# Mutating a nanobody against a Bacillus ArsR family regulator

The target was an ArsR family transcriptional regulator from Bacillus.

Target sequence: MSDEQLTDLFKALSNTTRLRIVQLLKDPEKNFPPQFPNQRGEDFPGGVCAGDIQNKIGLVQSTTSRNLSLLQRCGLLENKSVGKWSYYRRNEKVIKQLDCFIRKIL

Starting nanobody, numbered sequentially along the chain: QLQLVESGGGLVQPGGSLRLSCEASGSGVRLLDGAWYRQAPGKQRELVAWISERGDTNYADSVKGRFTISRDNAKNTVYLQMNSLRPEDTAIYYCAAAVEPRGIPSNHWGKGTPVTVSS

Folding the sequences together gives this model.
């Protein structure tokens, strides 16, 4: 993981809303309504639709979309789009790499 | 603000029938998909029946031929007609709906309505 990528991850997490989104997605079955499998698909386990994330955090759609896009672009979240549905989940590979960096380098 | 209001649960003898209703209330709400799930004590919540926006349906194998899911779009309501009820159908039944208030769809769940099938 490059220094630039690490810096982008820390910048993304230095916001209470984005930090909360990442934490809520750690246990999507606890924190969100069940997602209809016919729409999300079995290839994106743990994915939560953007509407459910917006409803949980209580912000307007444009603010929610900007925060989700930022988290996806830095690599903390993955996205799958199916028609009107936009699903997000944690990128566990990236989060594991960040965990290793914090524990071993910092 | 959107609410899902479930009704129609209760106590029934084996072989009996119940009709569950779930009304999605809220200004400007359009019902996309509807579903009924159930959760028996100590078990995971399972899908019972699903109905798409177009009216396509899917059922759990355990309820095929006995349960019918339907919808009334004018009332934003999803129904579950449960016939030939068995003790194994005893569970809390949860309504779920996908709705689209402003072009960004979201999922909503009712609080659940208990159904007990017992002699």
């Amino acid at each position: 993981m490059s220094d630039e990528q690490l810096t982008d991850l820390f910048k993304a997490l230095s916001n209470t809303t984005r930090l909360r989104i990442v934490q809520l997605l750690k246990d999507p079955e606890k924190n969100f309504p069940p997602q209809f499998p016919n729409q999300r698909g079995e290839d994106f386990p743990g994915g939560v639709c953007a509407g459910d994330i917006q409803n949980k955090i209580g912000l307007v759609q444009s603010t929610t979309s900007r925060n989700l896009s930022l988290l996806q672009r830095c690599g903390l979240l993955e996205n799958k789009s199916v028609g009107k549905w936009s699903y997000y989940r944690r990128n566990e590979k990236v989060i594991k790499q960040l965990d290793c960096f914090i524990r071993k380098i910092l | 603000q959107l609410q899902l209001v479930e009704s129609g649960g209760g106590l029934v003898q084996p072989g009996g029938s119940l009709r569950l209703s779930c009304e999605a209330s809220g200004s400007g709400v359009r019902l996309l998909d509807g579903a009924w799930y159930r959760q028996a004590p100590g078990k995971q919540r399972e899908l019972v029946a699903w109905i798409s926006e177009r009216g396509d349906t899917n059922y759990a194998d355990s309820v095929k031929g006995r349960f019918t899911i339907s919808r009334d779009n004018a009332k934003n309501t999803v129904y579950l007609q449960m016939n030939s009820l068995r003790p194994e159908d005893t569970a809390i039944y949860y309504c779920a709906a996908a709705v689209e208030p402003r072009g960004i769809p979201s999922n909503h769940w009712g609080k659940g309505t208990p159904v007990t099938v017992s002699s």

Nothing here was measured, and all structures and outcomes came from a structure prediction model.

## 1. D33→W

D33→W in CDR1 was predicted to be favorable for binding. The aspartate had rested against target F36 and hydrogen-bonded to target Q39. Tryptophan gave up that bond but reached both F36 and W85 of the target, while binder W50 lost its contact with target N38. A large ring probably suited these two aromatic residues better than a small charged group did. This variant became the reference.

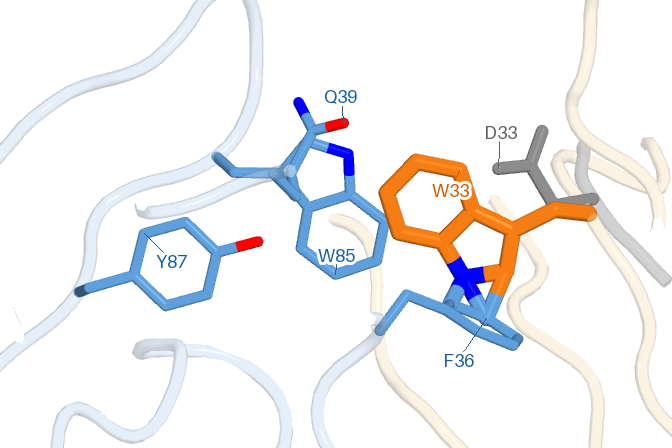
D33→W near target F36, Q39 and W85, with the old side chain gray, the new one orange and target residues blue. Dashes in these pictures mark polar contacts in a single prediction; some don't hold up in repeat predictions, and the text doesn't count them.

## 2. A98→D and P105→S

Together, A98→D and P105→S in CDR3 greatly weakened predicted binding. In the reference, A98 lay against target W85, and P105 against target K84 and W85. The variant could not be placed reliably on the target. Burying a charge beside an aromatic ring could have been costly, as could losing the proline's rigidity, but the two effects were not separated.

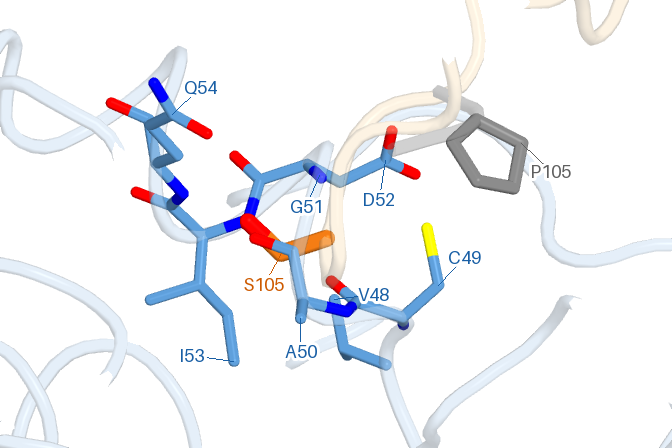
P105→S, overlaid on the reference pose, near target C49, A50, G51 and D52.

## 3. W33→D and A98→S

From what the model said, W33→D with A98→S likely diminished binding. Back at position 33, aspartate kept the contact with target F36 and regained the hydrogen bond to target Q39, but no longer reached target W85. S98 touched both target rings and also bonded to Q39. Binder W50 and A96 recovered contacts with target N38 and F36, respectively.

These gains were not enough. That fit the idea that aromatic packing was worth more here than bonds to Q39, though the serine may have carried its own cost.

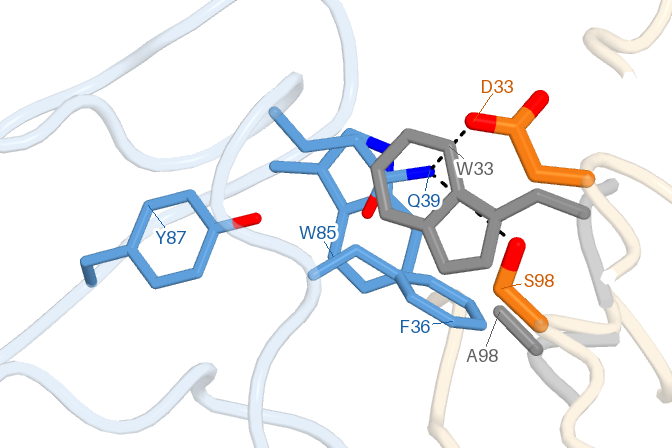
W33→D and A98→S beside target F36, Q39 and W85.

## 4. G34→Y

G34→Y in CDR1 was computed to be strongly unfavorable for binding. The glycine had made no lasting contact with the target, yet with tyrosine the model found no convincing binding arrangement. Lost contacts could not explain this. Possibly the ring crowded the nanobody's own structure and displaced the neighboring W33.

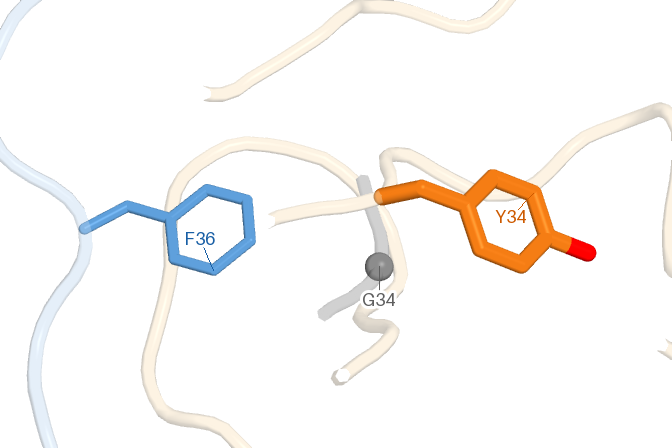
G34→Y with target F36.

## 5. A97→I and A98→F

The CDR3 pair A97→I and A98→F sharply weakened modelled binding. A97 had no consistent target partner, whereas A98 put its methyl group against target W85. With both enlarged, the nanobody's position became uncertain. The start of CDR3 may have lacked room for the added bulk, although either mutation could have been responsible.

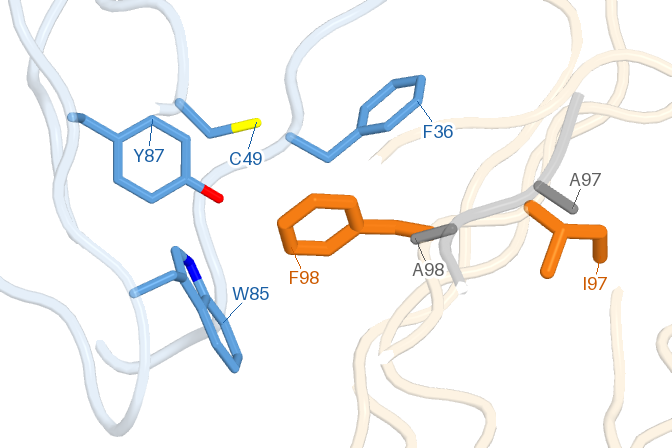
A97→I and A98→F near target F36, C49, W85 and Y87.

## 6. E53→D and N107→D

Going by the model, E53→D in CDR2 with N107→D in CDR3 likely diminished binding severely. E53 had formed a salt bridge with target K84. N107 had hydrogen-bonded to target Q35 and D52, made a backbone hydrogen bond with D52, and nestled among target P33, D52 and W85.

No dependable complex emerged for the variant. Aspartate at 107 would remove a side-chain hydrogen bond donor and set a negative charge beside target D52, while the shorter acid at 53 might fall short of the lysine.

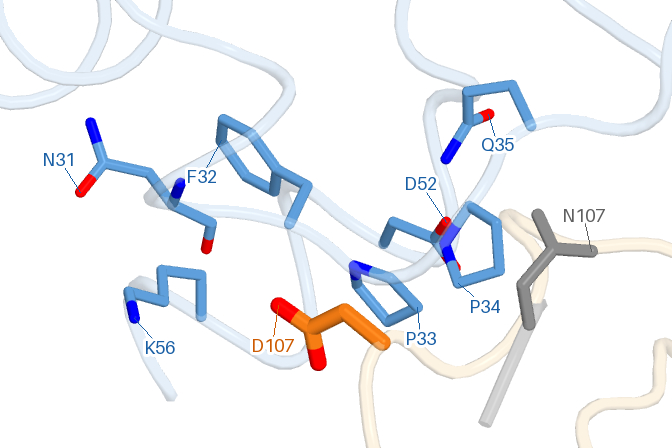
N107→D, overlaid on the reference pose, among target P33, Q35 and D52.

## 7. G55→D and A96→V

G55→D in CDR2 with A96→V in CDR3 was favorable for predicted binding. Position 55 made no regular target contact as either residue, and position 96 sat against target P34 both before and after. Valine may have filled the space by the nonpolar proline ring more snugly, but the unchanged contacts did not show which mutation helped. Both joined W33 in the reference.

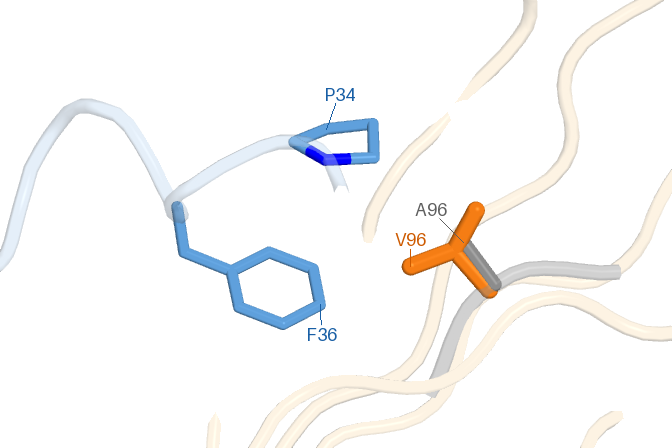
A96→V beside target P34 and F36.

## 8. A98→G and S106→Y

A98→G with S106→Y left computed binding about unchanged. Removing the methyl group at 98 reduced its contact with target W85 to a graze. Tyrosine at 106 lay against target G51, as serine had, and found no additional partner. Either both mutations were tolerated or their effects cancelled, and the reference stayed as it was.

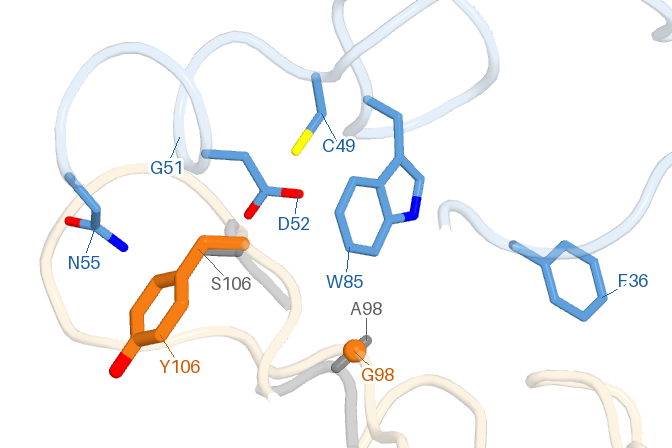
A98→G and S106→Y near target G51, D52, N55 and W85.

## 9. G103→L

According to the model, G103→L in CDR3 likely diminished binding by a wide margin. The glycine had only brushed target Q61, and leucine held no stable target contact. So small a contact change did not account for the result. Glycine can adopt backbone angles that are difficult for other residues, and the loop may have depended on that freedom.

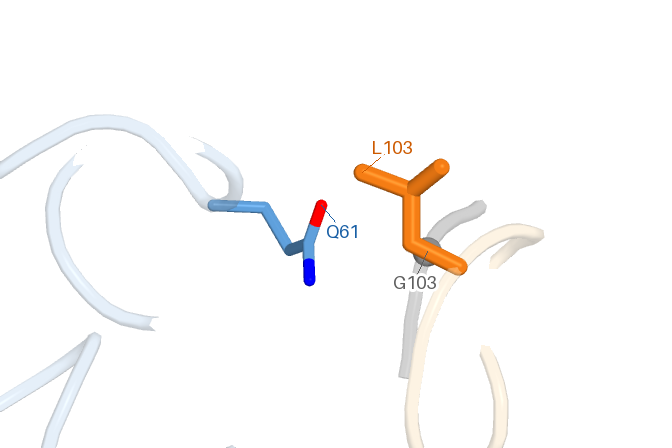
G103→L with target Q61.

## 10. A98→G and P101→I

A98→G with P101→I was predicted to favor binding. G98 again only skimmed target W85, and neither proline nor isoleucine at 101 engaged the target steadily. Binder I104 also lost its contacts with target A50 and G51, so the contacts offered no explanation for the gain.

Adding a glycine and removing a proline may have let CDR3 settle into a less strained shape. Neither mutation was tested alone, and both were carried into the new reference.

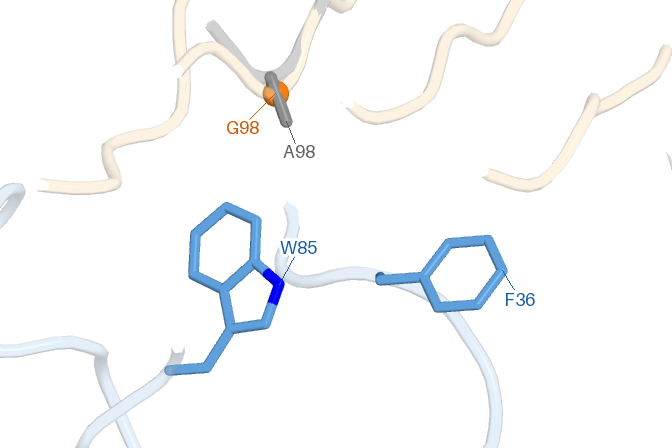
A98→G beside target F36 and W85.

## 11. I104→F and N107→S

I104→F with N107→S weakened predicted binding. Isoleucine had touched only target Q61, whereas phenylalanine also covered target A50, G51 and Q54. Serine at 107 kept the hydrogen bonds with target D52 and touched target P33, but lost the bond to target Q35 and the packing against D52 and W85.

Elsewhere, binder E53 gained a hydrogen bond to target W85, but binder W33 separated from target Q35 and P37, and binder W50 from P37. A looser hold on that target loop may have outweighed anything the phenylalanine added.

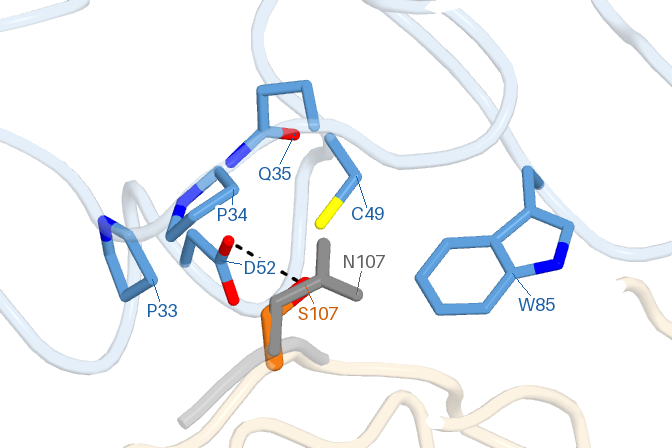
N107→S among target P33, Q35, D52 and W85.

## 12. V96→W and N107→M

The model indicated that V96→W with N107→M likely diminished binding greatly. Tryptophan spread from the valine's partner, target P34, onto P33 and F36. Methionine lay against target Q35, C49, W85 and Y87 and kept the backbone bond with target D52, but the asparagine's side-chain hydrogen bonds were gone. Binder W33, Y37 and W50 also lost contact with target Q35, P34 and P37, respectively.

The new nonpolar contacts apparently could not replace a specific polar fit, and the extra bulk may have pushed the target loop away.

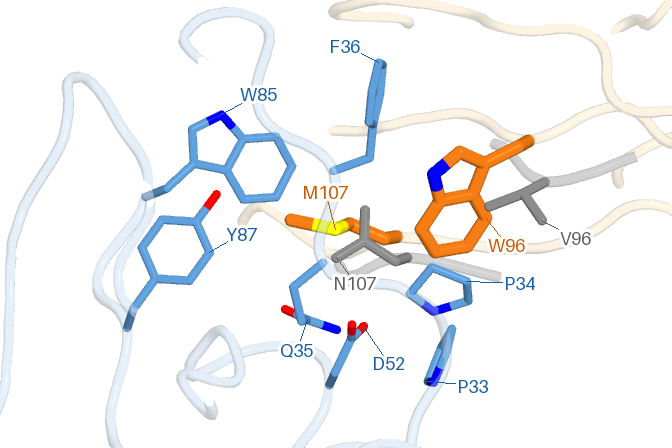
V96→W and N107→M near target P34, Q35, F36, D52 and W85.

## 13. S106→G and N107→R

S106→G with N107→R was highly unfavorable for modelled binding. S106 had rested on target G51, and N107 had linked target Q35 and D52. The variant gave no trustworthy placement. Arginine can pair with an aspartate, but it was plausibly too long for the space asparagine occupied. Glycine at 106 may also have loosened the loop.

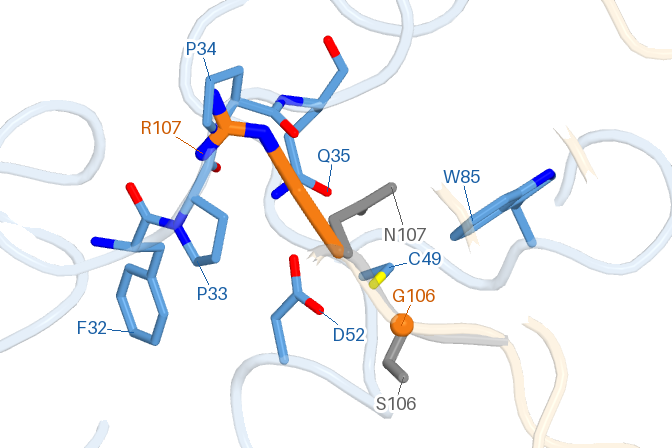
S106→G and N107→R, overlaid on the reference pose, near target Q35, D52 and W85.

## 14. P105→I

P105→I greatly weakened predicted binding. The proline had fitted against target K84 and W85, and with isoleucine the model could not settle on a bound position. Since isoleucine is also nonpolar, the ring's compact shape or its restraint on the backbone probably mattered. That agreed with the poor prediction for the variant containing P105→S.

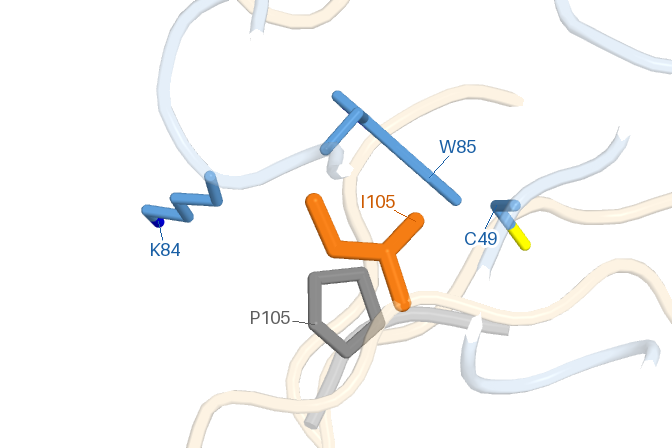
P105→I, overlaid on the reference pose, beside target C49, K84 and W85.

## 15. H108→F

From what the model said, H108→F in CDR3 likely had little effect on binding. Both rings made only glancing contact with target P33 and N55, which suggested a position on the rim of the interface. Binder S106 gained a hydrogen bond to target N55 without clear benefit, and the mutation was not kept.

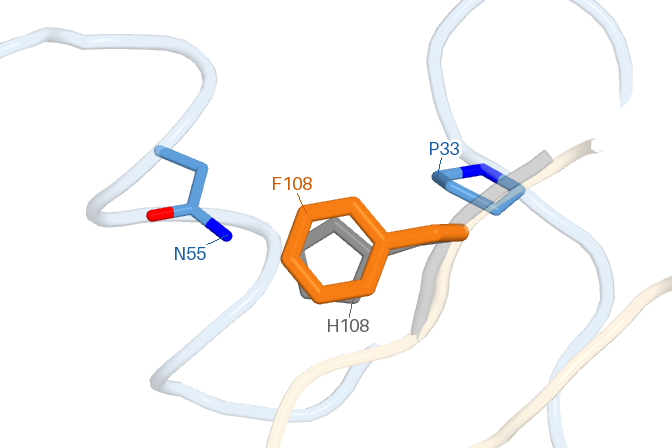
H108→F near target P33 and N55.

## 16. G98→I

G98→I was computed to be very unfavorable for binding. Glycine had sat just within reach of target W85, and isoleucine left the complex without a well-defined arrangement. This single mutation supported the inference that position 98 had little room. Variants with glycine, alanine or serine there could be placed on the target, while those with aspartate, phenylalanine or isoleucine could not.

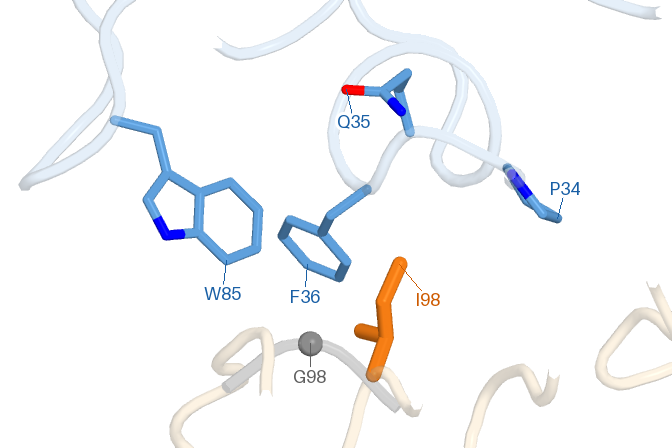
G98→I among target P34, Q35, F36 and W85.

## The final design and what the predictions favored

The best design was variant 10, carrying D33→W, G55→D, A96→V, A98→G and P101→I. It was predicted to bind far better than the starting nanobody, with a confidently modelled interface.

Final sequence: QLQLVESGGGLVQPGGSLRLSCEASGSGVRLLWGAWYRQAPGKQRELVAWISERDDTNYADSVKGRFTISRDNAKNTVYLQMNSLRPEDTAIYYCVAGVEIRGIPSNHWGKGTPVTVSS

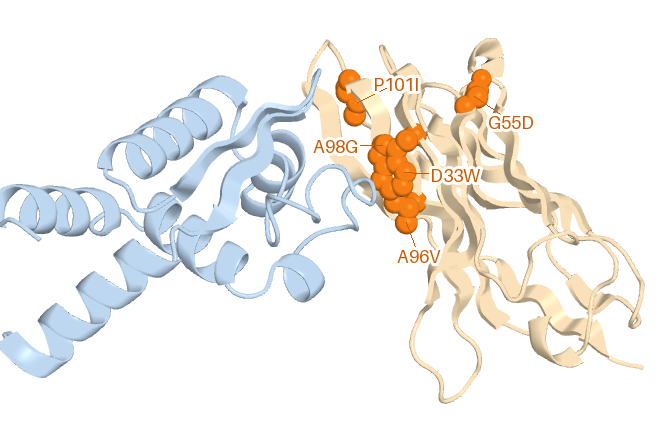
The final complex, with the target pale blue, the binder pale orange and side chains that differ from the start as orange spheres.

The predictions favored aromatic and nonpolar side chains around the target's P33–P37 loop and W85. Tryptophan at binder position 33 was the only improvement isolated to one mutation, and binder Y37, L47, W50, V96 and W109 also lined that loop. Where the target was polar, the favored binder matched it, with N107 hydrogen-bonding to target Q35 and D52, and E53 and E100 pairing with target K84.

Within CDR3, the predictions favored a very small residue at 98, glycine at 103 and proline at 105, while 108 and perhaps 106 tolerated a change. They argued against bulk at 34 or 98, and possibly against anything as large as tryptophan at 96. Every variant that replaced N107 had weaker predicted binding, although each also carried a second mutation.